# Side-chain swaps in a minibinder for a Mesorhizobium protein

The target is an aminopeptidase P family N-terminal domain-containing protein from an unclassified Mesorhizobium.

Target sequence: MANTQSSLAPGLPFSEAEYNRRWQAVLDRFQEFGVDAVISTFSRNHQYLTGHAASGSYARPYYLIIAPHVPRTNIVRLFDEWNVRTKSIPLKINTYHQFTEAGKVCAEVMRSLGLDRGRVGMELDLFGMTARDAMEL

Starting binder: MEIIIFLPDDASEEEQDQQADLAKDFIKNLDIPVTDFEIRGESGKPDPERSRRVRDRLRRLLS

Folding the sequences together gives this model.
């Protein structure tokens, strides 16, 4: 196995195993949710699942895609790419330049992952409640 | 594509309106045809009265 050393970003508060457990807990509830994928736009859930929340700018959409059998994938503004890459768990990062392009890029990514058909959940309170339960927020 | 929005069973009218506004922003930014959307309670079961409020607001915002 040719392997460049991979590691979690410095300063992440939890182990890789803990983030894997959090992702699996969300995925395990998809049947209950009645969805094929979830797209999260809430920074609190981004923090819980990836260790990093892009905060402070309403004009910078950040979409986190959660679905069975797909890589952990996001869509972020190019200006935020370095912070996401250096402060998050490993993610397949997709970027847009202007916020008006964010939906188009998200759609292209969803099509490439086979998620443009079916039922997609959006910022579910049950999903956010799971995050709060684990972190006692 | 269909979008599912789940409301907490105890969501206030203000929280319901906020959820509709967020859903509207997401749908308007997304470049995938959205053929329908559903509003459900935490149990996954329909709540017709609360769903009507959120659905009507969302449709108005998207029109």
């Amino acid at each position: 196995m040719a392997n460049t050393q991979s590691s979690l970003a410095p300063g992440l508060p939890f182990s890789e195993a803990e983030y894997n457990r959090r992702w699996q807990a969300v995925l395990d509830r998809f049947q209950e949710f009645g969805v094929d994928a979830v797209i999260s736009t809430f920074s609190r859930n981004h923090q819980y699942l990836t260790g990093h929340a892009a905060s402070g700018s309403y004009a910078r959409p950040y979409y986190l895609i959660i679905a069975p059998h797909v890589p952990r994938t996001n869509i972020v503004r190019l200006f935020d790419e370095w912070n996401v890459r250096t402060k998050s768990i490993p993610l397949k990062i997709n970027t847009y330049h202007q916020f008006t392009e964010a939906g188009k890029v998200c759609a292209e990514v969803m099509r490439s992952l086979g998620l443009d058909r079916g039922r997609v959940g959006m910022e579910l309170d049950l999903f956010g409640m799971t995050a709060r339960d684990a972190m006692e927020l | 594509m269909e979008i599912i929005i789940f409301l907490p069973d105890d969501a206030s009218e203000e929280e319901q309106d906020q959820q509709a506004d967020l859903a509207k922003d997401f749908i308007k930014n997304l470049d995938i045809p959205v053929t329908d959307f559903e509003i459900r309670g935490e149990s996954g079961k329909p709540d017709p009265e609360r769903s009507r409020r959120v659905r009507d607001r969302l449709r108005r915002l998207l029109s």

All structures and binding outcomes here come from computation, with nothing measured.

## The strand pairing and its flanks

The first mutant combines I4V, I32N and R40M, and is expected to be a stronger binder than the start. On the binder's second strand, R40 sits near target R119, so neutral methionine plausibly relieves a repulsion. On the first strand, V4 keeps the backbone hydrogen bonds to target V120 and M122. Loop residue 32 trades contact with target A107, M110 and D116 for a hydrogen bond to the D116 backbone. The pose also shifts, and no single swap can take the credit. This becomes the working design.

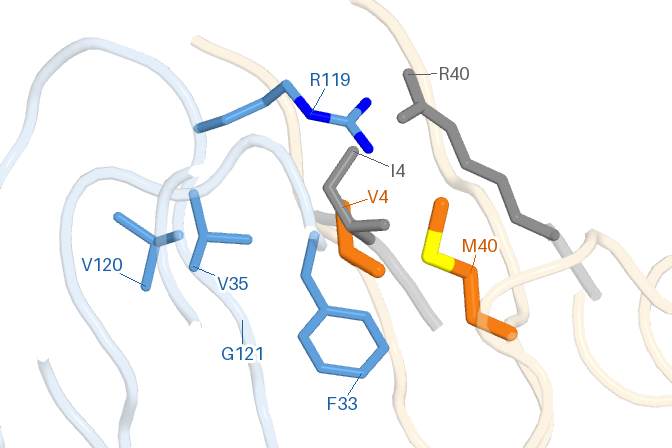
I4V and R40M near target F33, V35 and R119, with old side chains gray, new ones orange and target residues blue. Here and below, any dashes link polar atoms that lie close in one sampled model; a bond that most other predictions lack is treated as absent in the text.

With N29Q, on the binder's first helix, predicted affinity is lower. N29 rests against target K104, whereas the longer glutamine hydrogen-bonds to the backbone of target G103. Elsewhere, binder F6, P8 and E15 lose interactions with target L124, which may outweigh the new bond. N29 stays.

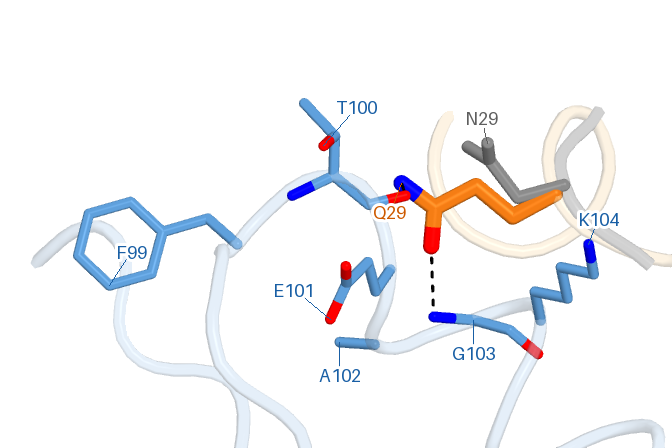
N29Q beside target G103 and K104, with the old binder overlaid on the new pose.

M1R with D21M gives a far poorer predicted binder. Binder M1 lies against target D116, R117 and V120, and helix residue D21 against target Y58. The mutant cannot be placed reliably on the target, so there are no new contacts to show which swap does the damage. Both are dropped.

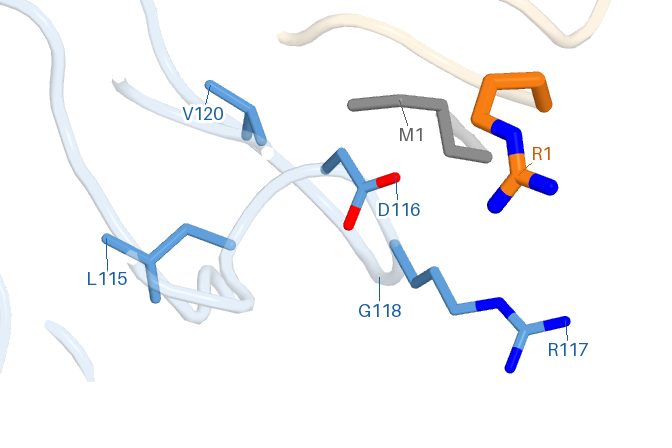
M1R near target D116, R117 and V120.

I3L, in the first strand, is computed to be unfavorable. Isoleucine only grazes target V120 and M122, and leucine makes fuller contact with V120, so the contacts don't explain the result. One possibility is that beta-branched isoleucine better supports the strand conformation.

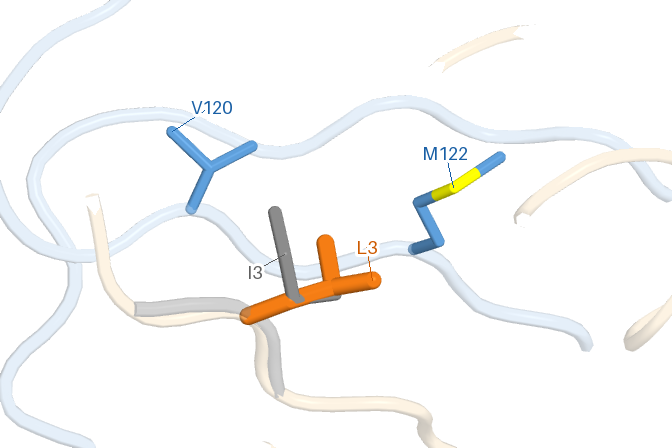
I3L beside target V120 and M122.

G41M, in the second strand, is expected to enhance affinity. Neither residue has a lasting target contact, and the mutant loses both the contact of binder V4 with target V35 and a backbone bond from binder F6 to target L124. The interface offers no explanation, though replacing a flexible glycine might steady the binder's own sheet. M41 joins the working design.

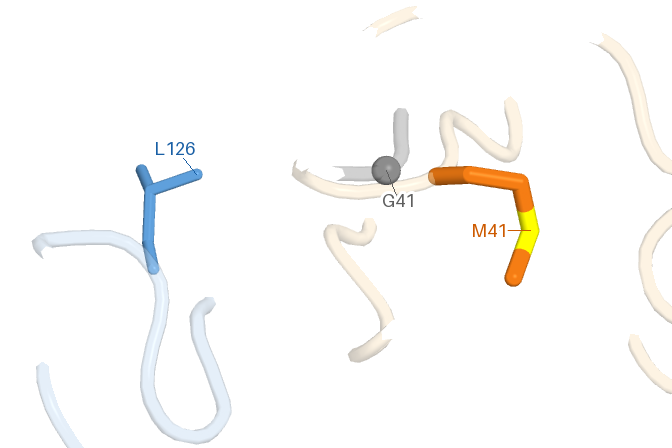
G41M shown with target L126.

Predicted affinity is much lower with E2W. This first-strand position keeps its backbone bonds to target G118 and V120, and tryptophan still lies against target R119, but the salt bridge to that arginine is gone. Binder V4 loses touch with R119 too. The likely lesson is that aromatic bulk cannot replace a complementary charge here.

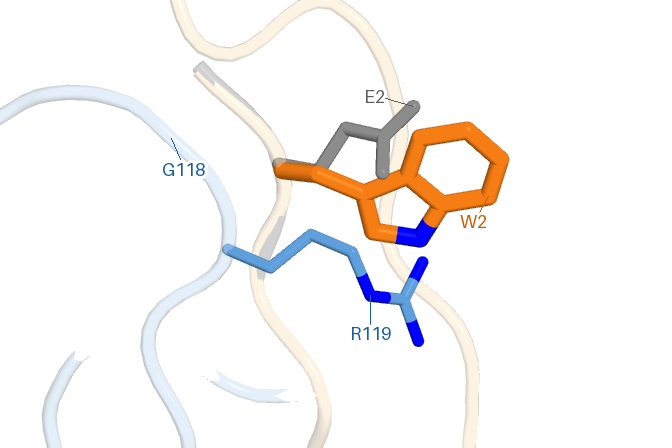
E2W next to target G118 and R119.

## Strand and helix around target M122 and L124

The mutant carrying F6L, Q19L and L22V is expected to be a weaker binder. On the strand, leucine at 6 retains target F33 and E123 but loses the ring's reach to V35, G121 and L126. On the helix, leucine at 19 cannot make glutamine's hydrogen bonds to target T41 and the backbone of M122 and E123. Binder residue 22 moves from target T41 and P61 to Y63 and L124. Any of these could contribute, and none is kept.

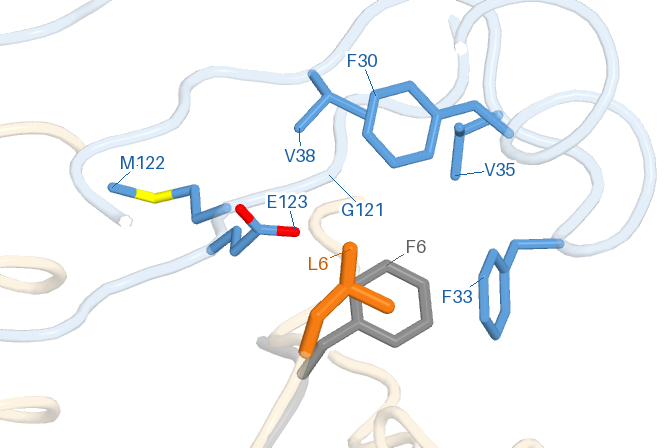
F6L among target F33, V35, G121 and E123.

Together, Q19E and A23I are computed to be strongly unfavorable. Glutamate stays against target L124 but loses the hydrogen bonds of Q19, as might be expected when an amide donor becomes a carboxylate. One helix turn along, isoleucine presses on target M122, which alanine only brushes. Lost bonds and crowding are both plausible causes, and this mutant cannot separate them.

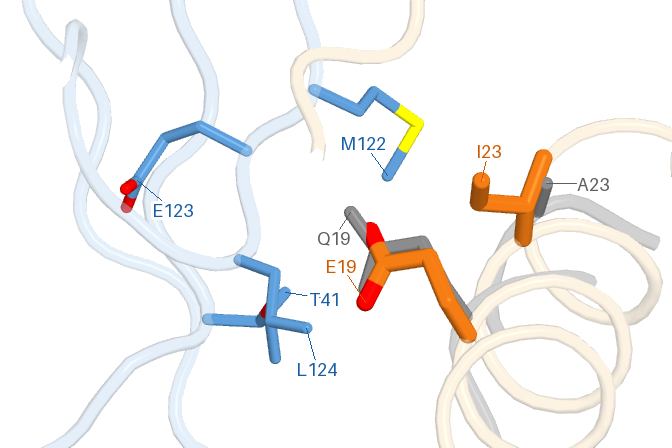
Q19E and A23I with target T41, M122, E123 and L124.

Pairing I5T with A23V is expected to reduce affinity sharply. Both original residues only skim target M122. Now the strand's threonine hydrogen-bonds to its backbone and the helix's valine leans on it. These gains don't account for the outcome, but a more polar residue at 5 or a branched one at 23 could disturb how the binder's strand and helix fit together.

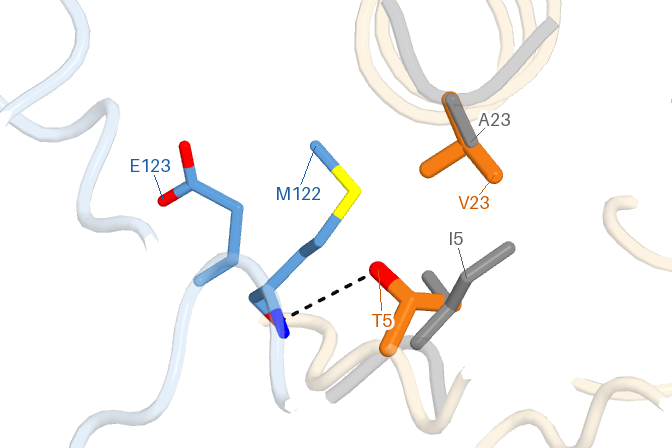
I5T and A23V near target M122 and E123.

F6M plus Q18H makes a much poorer predicted binder. Methionine preserves the backbone bond to target M122 and the contact with E123, but gives up F33, V35, G121 and L126. Helix residue 18 touches target Y58 either way. Loss of the broad aromatic surface is the likelier cause, although F6M is not tested alone.

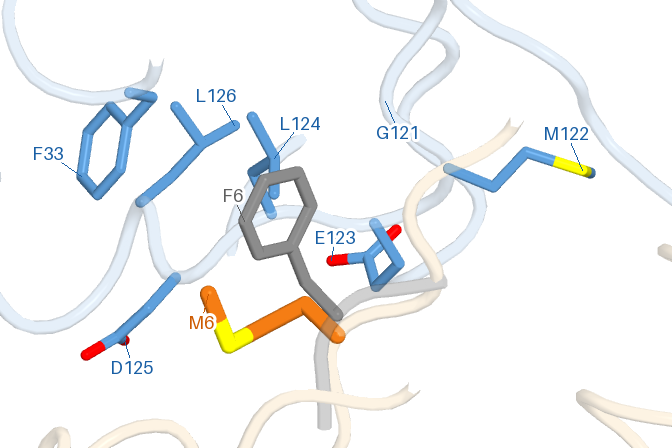
F6M with target F33, G121, M122, E123 and L126.

## The loops and the neighboring helix face

P8G, in the loop after the first strand, lowers predicted affinity. Proline sits against target L124, which glycine hardly reaches. Binder F6 regains its backbone bond to L124, while V4 loses target R119. Proline probably offers both a small nonpolar surface and a stiffer loop, and it stays.

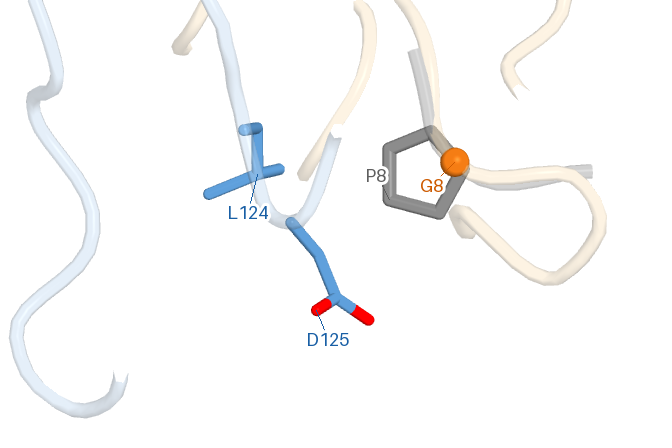
P8G beside target L124 and D125.

L30I with N32I yields a better predicted binder. Both sit in the loop after the first helix. I30 reaches target C106 as well as A107, and I32 exchanges the bond to the target D116 backbone for contact with A107, M110 and D116. Fuller coverage of this nonpolar face of a target helix is a reasonable explanation. Both swaps enter the working design. Since N32I restores the starting residue, I32N may have been only a passenger in the first mutant.

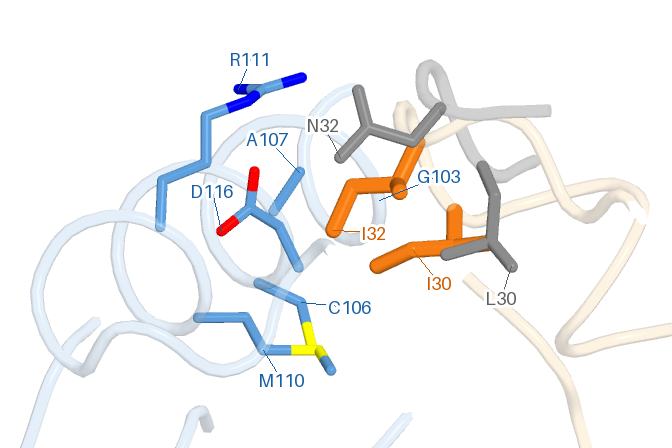
L30I and N32I by target C106, A107, M110 and D116, with the old binder overlaid on the new pose.

The combination of I30L and E42G is computed to be unfavorable. Returning to leucine loses target C106. Glycine in the loop after the second strand gives up the contact of E42 with target F127 and its hydrogen bonds with R29 and G128, leaving a faint touch on F33. Removing a negative charge near target D125 is apparently not enough to compensate.

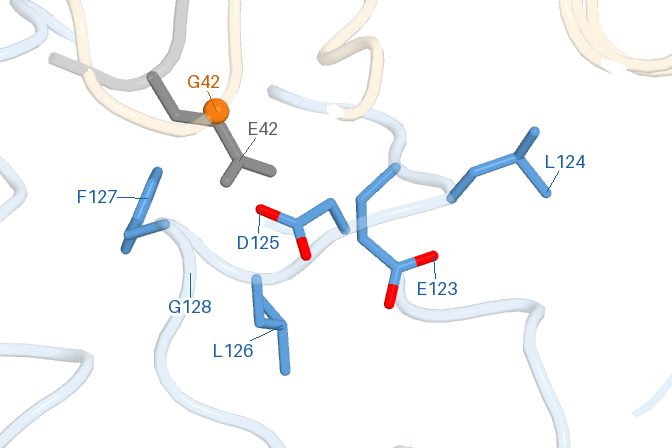
E42G near target D125, F127 and G128.

A23I on its own is expected to reduce affinity. As before, isoleucine turns a marginal contact with target M122 into a firm one. With the swap isolated, it seems that this helix position has little spare room, or benefits from alanine's strong helix preference.

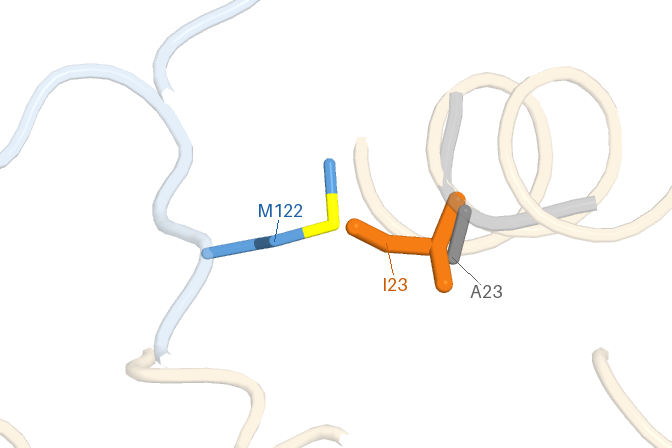
A23I beside target M122.

The N29Y mutant is expected to be a weaker binder. In the current working design, N29 hydrogen-bonds to target Y63. Tyrosine instead bonds to the backbone of target F99 and lies against F99, A102 and G103. Meanwhile binder F6 loses target V35 and E123, and binder F26 loses target I39. As with glutamine, a larger residue here seems to gain local contacts at a cost elsewhere.

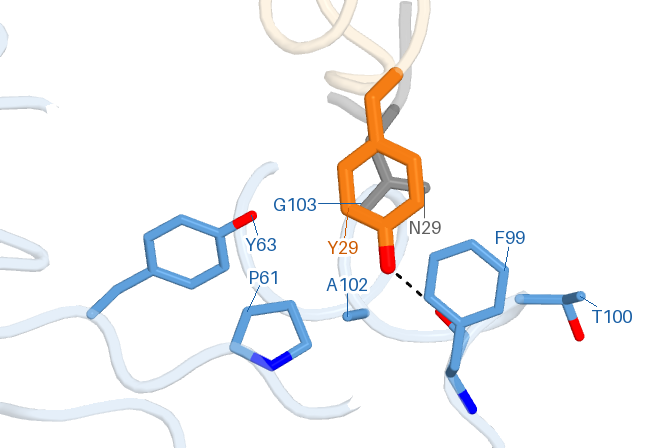
N29Y among target Y63, F99, A102 and G103.

Predicted affinity is lower for G44L. This loop glycine is just within reach of target F33, while leucine makes only glancing contact with target R29 and R132, and binder L7 gains target L124. The contacts give no clear cause. The loop may need a backbone shape that glycine adopts more easily.

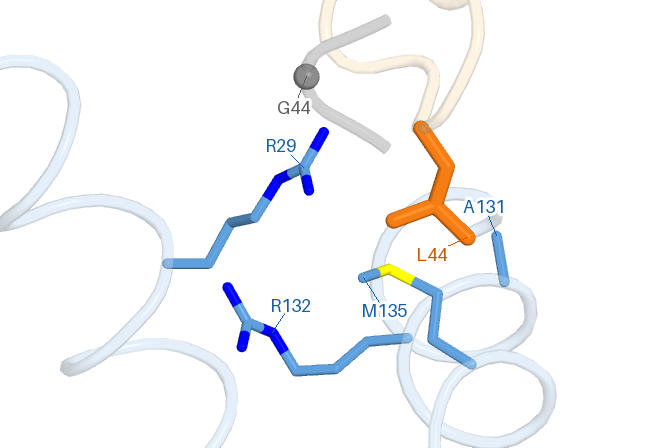
G44L near target R29 and R132, with the old binder overlaid on the new pose.

Two helix swaps, D25E and F26V, together give a poorer predicted binder. Position 25 goes from a marginal contact with target Y58 to no consistent partner. F26 spans target I39, Y63 and M122, whereas valine meets M122 and L124. Binder F6 also loses target V35 and E123. The smaller side chain at 26 probably underfills this hydrophobic patch, though D25E may contribute.

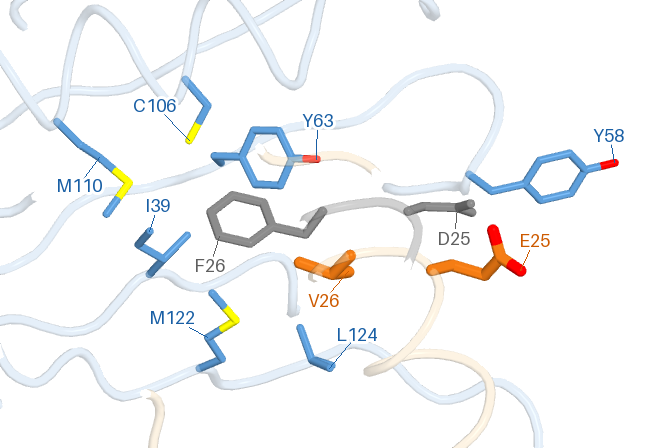
D25E and F26V with target I39, Y58, Y63, M122 and L124.

A23L is computed to be highly unfavorable. Leucine bears directly on target M122, where alanine makes only light contact. Because leucine is comfortable in helices, crowding fits better than helix preference as the common reason why mutants with valine, isoleucine or leucine here all fall behind.

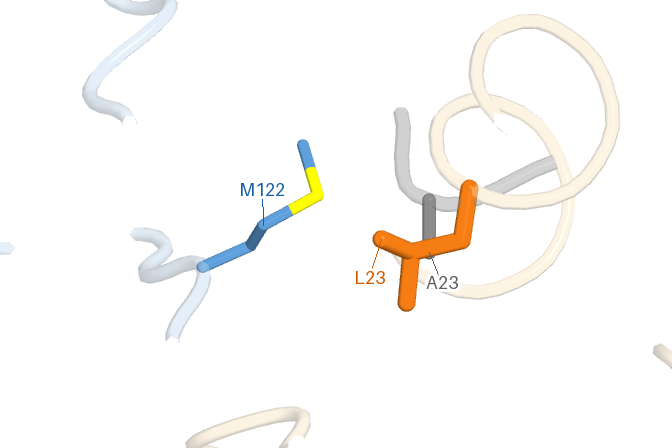
A23L next to target M122.

## The interface as a whole

The best design carries I4V, L30I, R40M and G41M. It is expected to be a much stronger binder than the start, and its interface is predicted with confidence.

Final binder: MEIVIFLPDDASEEEQDQQADLAKDFIKNIDIPVTDFEIMMESGKPDPERSRRVRDRLRRLLS

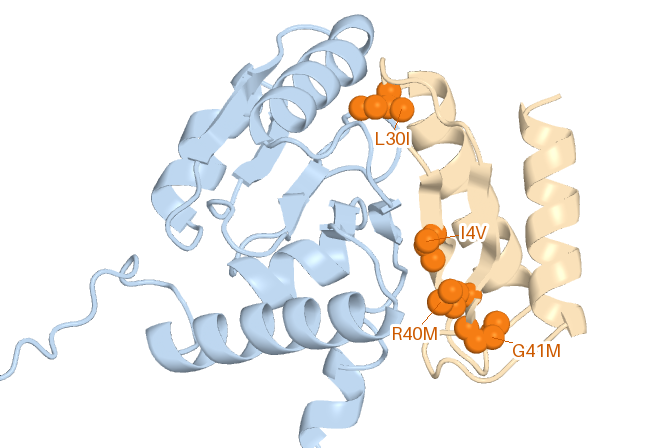
The final complex, with the target pale blue, the binder pale orange and side chains that differ from the start as orange spheres.

The predictions favor a binder strand whose positions 2, 4 and 6 pair through the backbone with target G118, V120 and M122, supported by two aromatic rings: binder F6 against target F33 and V35, and binder F26 against target I39, Y63 and M122. Isoleucines at binder 30 and 32 cover target C106, A107 and M110, and binder P8 covers target L124. The case for the rings and these isoleucines rests on combined swaps.

Near target R119, the models prefer acidic or neutral binder residues: glutamate at 2, methionine at 40, and the unchanged E38, which supplies the salt bridge in the final model. They also favor keeping the binder amides Q19 and N29, which bond to the target M122 backbone and Y63 respectively, along with isoleucine at 3 and methionine over glycine at 41.

The predictions argue against enlarging binder A23, N29 or G44, replacing either interface ring with a smaller side chain, or removing the charge at position 2. Added contact is not enough by itself, since several mutants touch the target more at the swapped position and still have lower predicted affinity.